# Mutating a nanobody against a DUF4625 protein

The surface this nanobody covered was a stretch of strands and adjoining loops on a DUF4625 domain-containing protein from Bacteroidota. The strands mixed glutamates and glutamines with hydrophobic side chains, while the loops offered proline, tyrosines and further acidic groups. Every structure here, and every gain, loss or tie, was estimated by computation rather than measured.

Target sequence: MKSINKPILFVLSFMFILSSCQENAEPNLPSPTIDNLEIGLNNDEIGVIGEDFHLNADILAGELIEQVQIQINPIDEESYDAYWAFELTWEEYKGVRNTNVHKHFDIPEDAVEGVYDFLIIVTDQNGTITEEKRSITIYKEENLPTAP

Starting nanobody: QVQLQESGGGLVQPGGSLRLSCAASGFKIIYRAMSWVRQAPGEGREWVSYISVTGGTKYYADSVKGRFTIARDNVKNTLYLLMDSLKSDDTAVYYCARARTNSILGRSVEDFDVWGQGTQVTVSS

Structure prediction before any mutation:
Amino acid sequence: MKSINKPILFVLSFMFILSSCQENAEPNLPSPTIDNLEIGLNNDEIGVIGEDFHLNADILAGELIEQVQIQINPIDEESYDAYWAFELTWEEYKGVRNTNVHKHFDIPEDAVEGVYDFLIIVTDQNGTITEEKRSITIYKEENLPTAP
Amino acid sequence: QVQLQESGGGLVQPGGSLRLSCAASGFKIIYRAMSWVRQAPGEGREWVSYISVTGGTKYYADSVKGRFTIARDNVKNTLYLLMDSLKSDDTAVYYCARARTNSILGRSVEDFDVWGQGTQVTVSS
Repeated sequence: MKSINKPILFVLSFMFILSSCQENAEPNLPSPTIDNLEIGLNNDEIGVIGEDFHLNADILAGELIEQVQIQINPIDEESYDAYWAFELTWEEYKGVRNTNVHKHFDIPEDAVEGVYDFLIIVTDQNGTITEEKRSITIYKEENLPTAP
Repeated sequence: QVQLQESGGGLVQPGGSLRLSCAASGFKIIYRAMSWVRQAPGEGREWVSYISVTGGTKYYADSVKGRFTIARDNVKNTLYLLMDSLKSDDTAVYYCARARTNSILGRSVEDFDVWGQGTQVTVSS
């Protein structure tokens, strides 16, 4: 049997716990936080094939960062001209507690137009993971919508 | 019809190896994060391994790290679990499961929207 304690943020005097032979209710370890997330140039959530793409995030680890990853995933409900998915992992932040992740990279030339899930994923050395999910739209330059 | 069908289970001695297969039909696995989940006798379901939509990110439960490998074949639309160095504690029914939202965080039964029927793995001397 298990008991589940719900930690209140910043209530560190109460430790978790569970099991079996408990249980095991596992303790809630601190997770990373992601703040000030910006995706796409001017935070517009648009990617242009073969052109610069912007990512900015402020990350505070629960203990220490293990890695930072992004994924751009096709979704079942969309119709695409071809299959495309994308993933980048940065290990350069390993062992850091507090950092700004500021990246520019070109949307790959083989990318396919459409609406995608965009995930930013921070893995902590304590085993916790934080994920933020957004939607982005990828265009060929010639199909980019006219600004309002 | 969306379906998952596992195969490749059986009886094996400790230290042995098995490869489990999970054939998917009615959807393409390249659009979905996939997992293996197991259930030992008298226990709840325990998440074992995850593979991302791209196939580039793989995670394992601590109890199987270094011994199990998740993989997939997009042409055959089939997920695999290669199990090496099997122990008696690995005895379970192994299920293939499709992630509901493709989130890397989903490890509980409710985080999966399609399950196979399972294949029995028994590790016994």

The nanobody's CDR1 lay against the target's loop residues P74, D76 and Y83. CDR2 gathered around target E87, and CDR3 reached target I121, I129 and E131. Each trial made one mutation in the incumbent, the best design up to that point.

## Trial 1: V53Y

V53Y, in CDR2, ranked far worse than the starting design. Valine had rested against target N73 and P74, with a backbone hydrogen bond to target Y83. The tyrosine variant could not be placed reliably, so crowding by the ring was only a possible explanation.

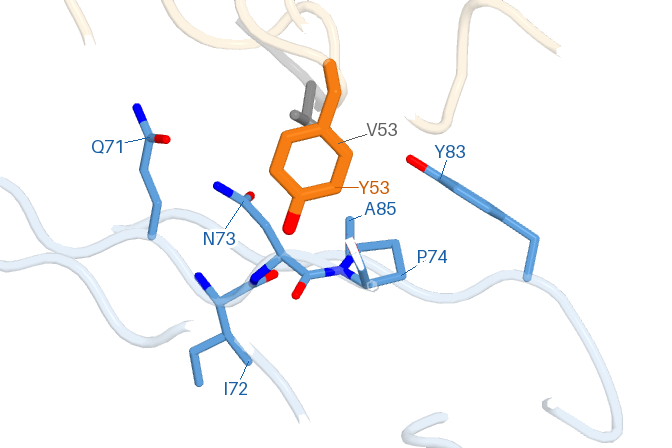
V53Y laid onto the earlier pose near target N73, P74 and Y83, with the old side chain gray, the new one orange and target residues blue. The close-ups each come from a single predicted structure, whose polar contacts are dashed; the description keeps to bonds found in a majority of the models.

## Trial 2: V53F

V53F also scored far below the start. Again, no trustworthy pose replaced valine's fit against target N73 and P74. Since phenylalanine lacks tyrosine's hydroxyl, that group alone was unlikely to have caused the previous loss.

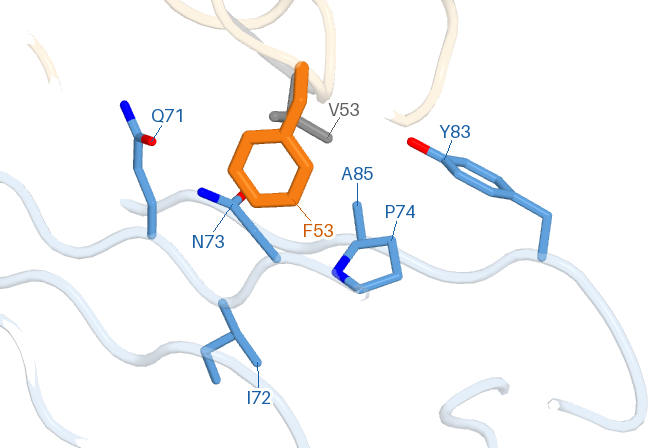
V53F laid onto the earlier pose, beside target N73, P74 and Y83.

## Trial 3: Y59P

With Y59P in CDR2, the design ranked worse. Tyrosine had hydrogen-bonded to target T123 and leaned on target I129, whereas proline held no lasting contact. The pose shifted, and binder I104 lost its backbone hydrogen bond to target E131. Either the missing phenol group or proline's constrained backbone could have been responsible.

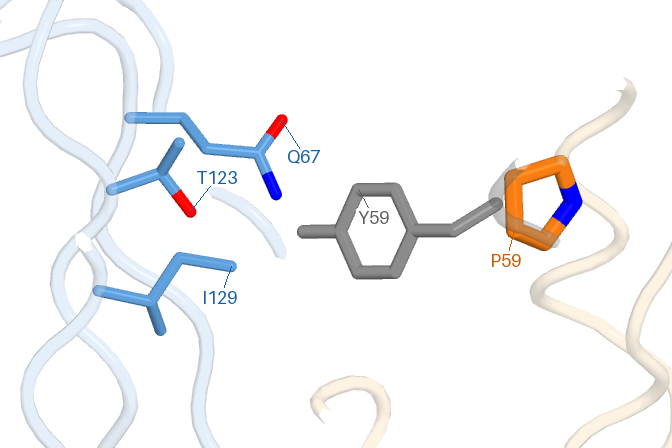
Y59P with target Q67, T123 and I129.

## Trial 4: V53A

V53A scored far below the incumbent. Alanine only grazed target N73 and Y83, and the binder moved, bringing its N102 against target N73. The small side chain apparently could not replace valine's packing.

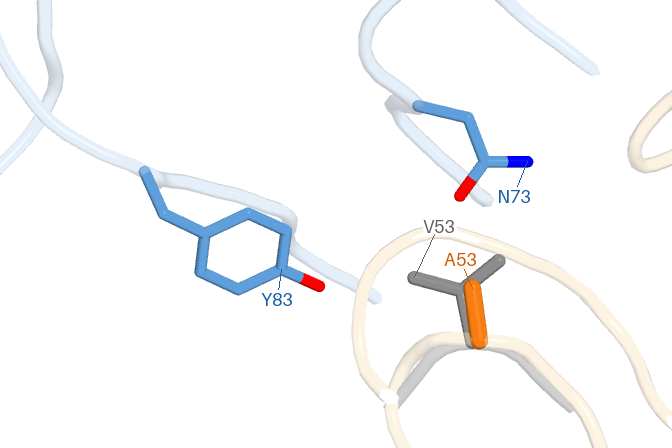
V53A near target N73 and Y83, with the old binder laid onto the new pose.

## Trial 5: V53H

V53H ranked far worse too, leaving the start as the incumbent. Its placement on the target was uncertain. With rings and alanine both faring badly, the site beside target N73 and P74 seemed to need something close to valine's size and branched shape.

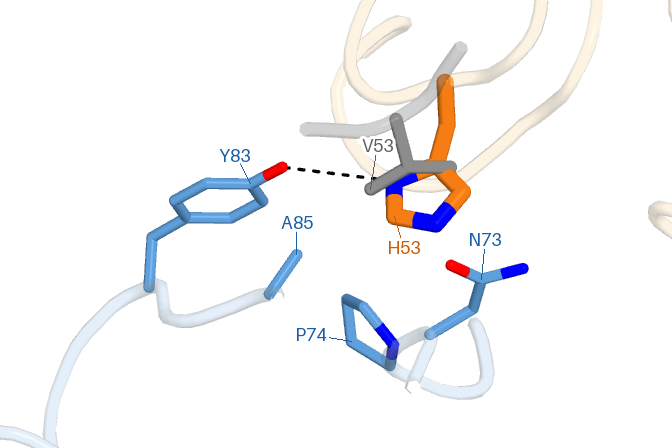
V53H with target N73, P74, Y83 and A85.

## Trial 6: G56L

G56L, in CDR2, scored above the start and became the incumbent. Glycine had hardly reached target E87, while leucine packed against it. Glutamate has a short hydrocarbon stem beneath its charge, which may have offered leucine a useful surface.

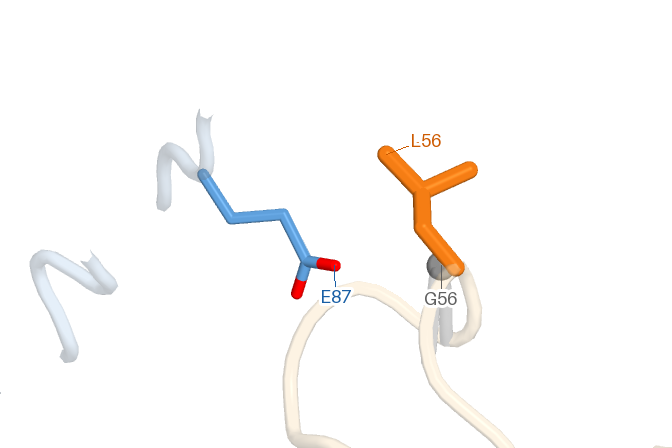
G56L beside target E87.

## Trial 7: Y31F

The CDR1 mutation Y31F ranked worse. Tyrosine had sat against target P74 and Y83; phenylalanine kept P74 but met target Y80 in place of Y83. The hydroxyl may have helped orient the ring, although it had shown no hydrogen bond to the target.

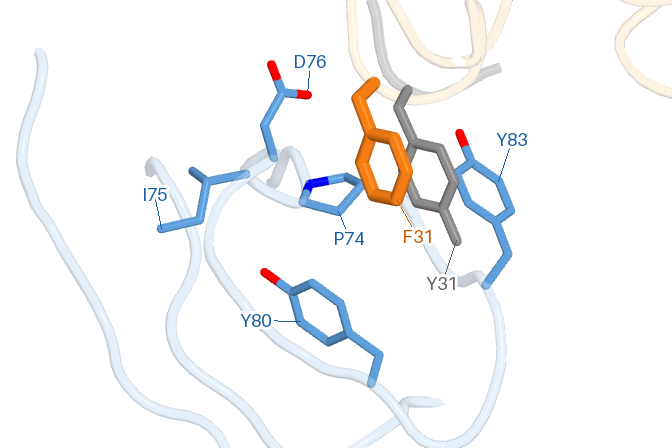
Y31F among target P74, Y80 and Y83.

## Trial 8: I29F

I29F, also in CDR1, ranked better and was carried forward with G56L. Neither residue at position 29 touched the target consistently. The pose shifted, however: binder Y31 gained packing against target I75 and Y80, while binder T54 lost contact with target F86. The benefit was probably indirect, perhaps through the shape of CDR1.

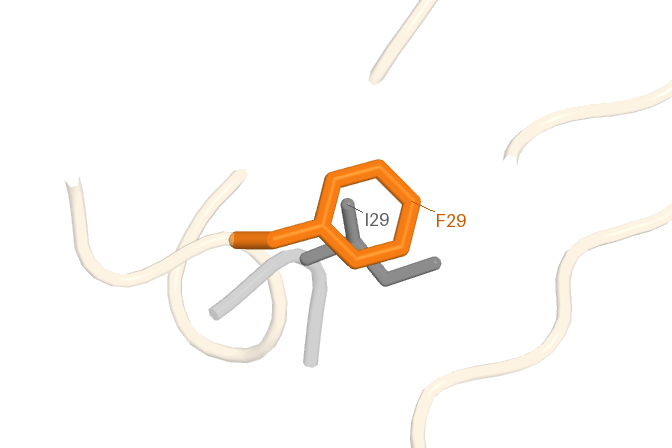
I29F, with no target residue near enough to be drawn.

## Trial 9: I104L

In CDR3, I104L scored about level with the incumbent and was not kept. Isoleucine had packed against target I121, I129 and E131. Leucine retained only the I129 packing and the backbone hydrogen bond to E131, while binder Y59 gained a hydrogen bond to target Q67. The tie suggested that some of isoleucine's packing was dispensable.

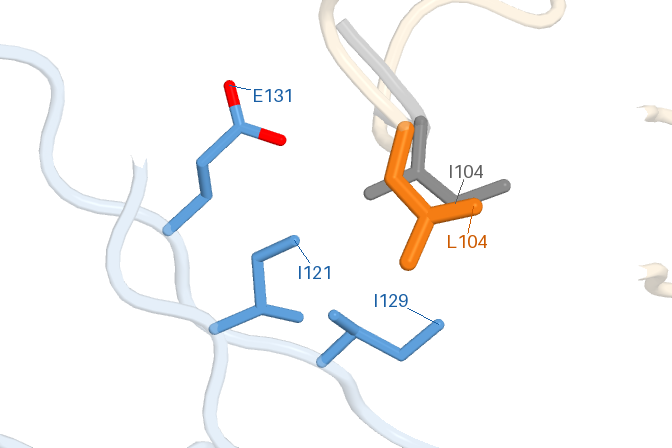
I104L with target I121, I129 and E131.

## Trial 10: S52D

S52D, in CDR2, ranked far worse. Serine's hydrogen bond to target E87 disappeared, and aspartate merely brushed target Q71. Binder T54 lost both its hydrogen bond and its packing with E87, and binder Y59 lost its hydrogen bond to target T123. Placing a negative charge beside a glutamate probably disrupted this polar network through repulsion.

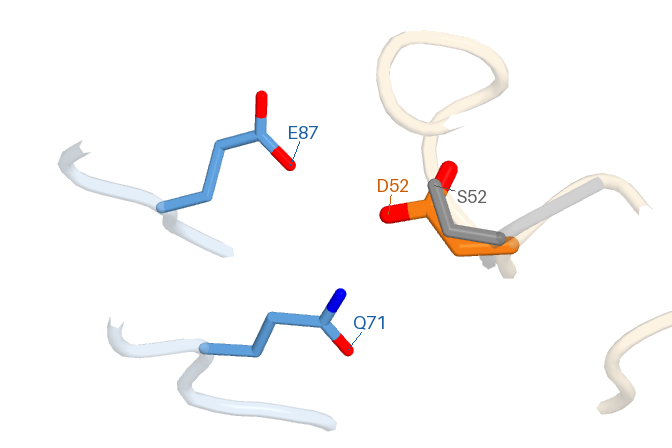
S52D near target Q71 and E87.

## Trial 11: I104A

I104A scored above the incumbent and joined I29F and G56L. Alanine gave up the packing against target I121, I129 and E131 but preserved the backbone hydrogen bond to E131. Binder T54 also regained target F86. A smaller residue may have let the binder settle more comfortably, though the local contacts alone did not explain the gain.

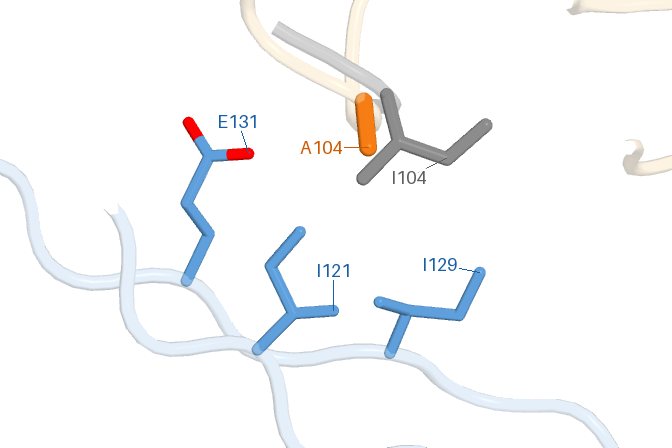
I104A beside target I121, I129 and E131.

## Trial 12: L56G

The reversion L56G ranked about the same, so leucine stayed. Packing against target E87 dwindled to a glancing touch. Leucine's earlier advantage was no longer evident with F29 and A104 in the binder, suggesting that its value depended on the surrounding design.

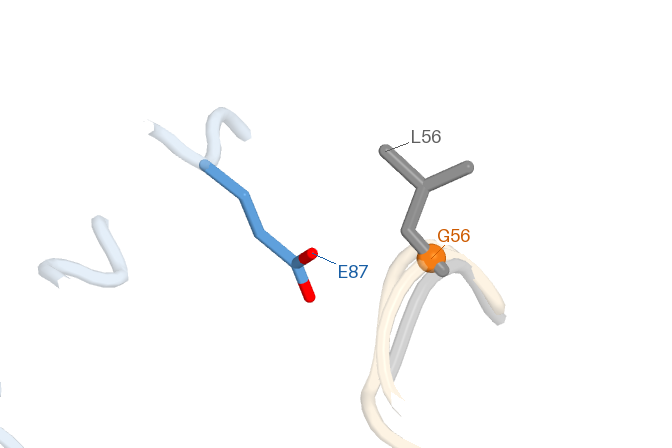
L56G next to target E87.

## Trial 13: S52N

S52N scored below the incumbent. Asparagine kept a hydrogen bond to target E87, but packing was lost elsewhere: binder Y31 with target I75, binder V53 with target N73, and binder T54 with target F86. Together with S52D, this suggested that serine suited the site by being both small and an uncharged hydrogen bond donor.

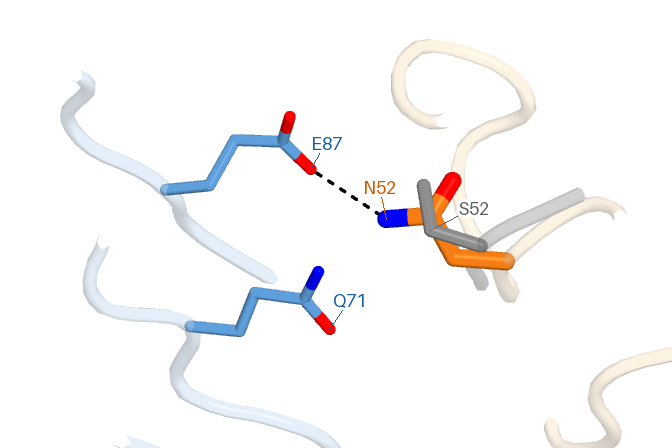
S52N with target Q71 and E87.

## Trial 14: A104E

A104E ranked worse. The backbone hydrogen bond to target E131 survived, but the pose moved and binder L105 lost its packing on that residue. New contacts, from binder Y31 to target D76 and binder Y59 to target Q67, did not make up the difference. Repulsion between the added glutamate and target E131 was a plausible cause.

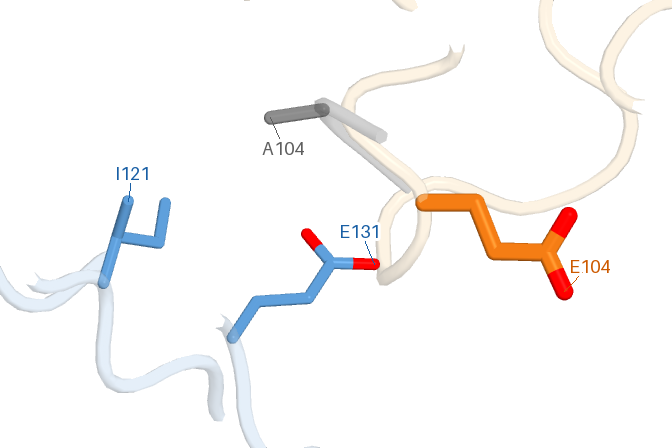
A104E near target I121 and E131.

## Trial 15: Y31V

With Y31V, the design scored below the incumbent. Tyrosine had spanned target P74, I75, Y80 and Y83, whereas valine reached only P74 and Y83. Binder I30 also lost its backbone hydrogen bond to target Y83. Reach seemed to matter here, although Y31F had indicated that a ring alone was not enough.

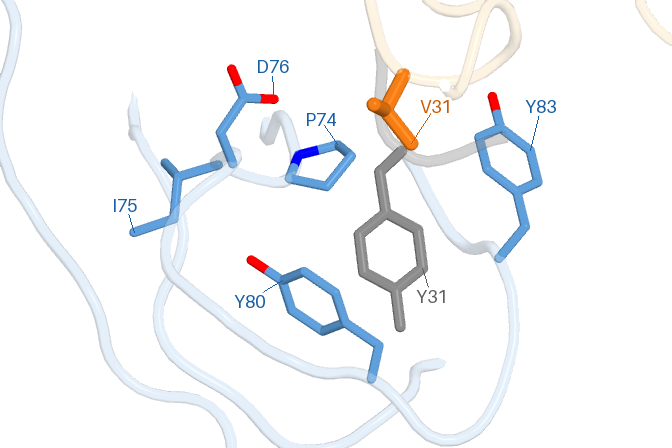
Y31V among target P74, I75, Y80 and Y83.

## Trial 16: I30V

I30V, in CDR1, ranked on a par with the incumbent and was not adopted. Like isoleucine, valine lay against target Y83, though the backbone hydrogen bond to that residue was gone. Either branched hydrophobic side chain appeared adequate against the ring.

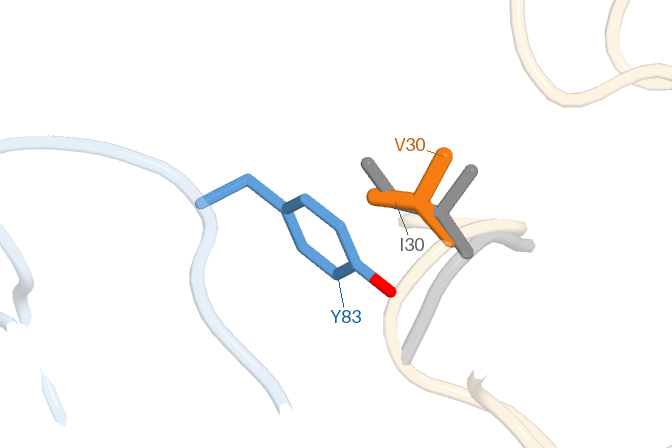
I30V beside target Y83.

## The design with I29F, G56L and I104A

The best design in the series carried I29F, G56L and I104A. It ranked far better than the start, and its interface was predicted with confidence.

Its sequence: QVQLQESGGGLVQPGGSLRLSCAASGFKFIYRAMSWVRQAPGEGREWVSYISVTGLTKYYADSVKGRFTIARDNVKNTLYLLMDSLKSDDTAVYYCARARTNSALGRSVEDFDVWGQGTQVTVSS

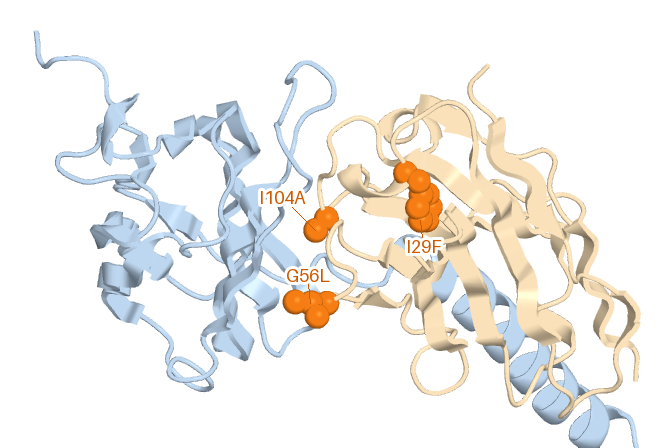
The whole final complex, with the target pale blue, the binder pale orange and side chains that differ from the start as orange spheres.

## What this target wants from a binder

The predictions favored small, uncharged hydrogen bond donors around target E87, supplied by binder S52, T54 and T57. Only S52 was varied, and it outranked both asparagine and, by a large margin, aspartate. Next door, binder position 53 favored valine against target N73, with alanine and every ring tried ranking far worse. Leucine at binder position 56 helped in one background and was dispensable in another.

Along the target's loops, the predictions favored tyrosine at binder position 31 and accepted isoleucine or valine at 30. Phenylalanine was preferred at 29 despite making no steady contact. Binder R32 formed a salt bridge to target D76, but its importance was not tested.

Near target I129 and E131, the predictions favored tyrosine over proline at binder position 59, and alanine at 104, where the backbone supplied the hydrogen bond. Binder S103 and L105, both untested, added a hydrogen bond and hydrophobic packing there. For predicted binding, the main changes to avoid were resizing binder V53, replacing binder Y31, putting proline at 59, and adding acidic side chains beside target E87 or E131.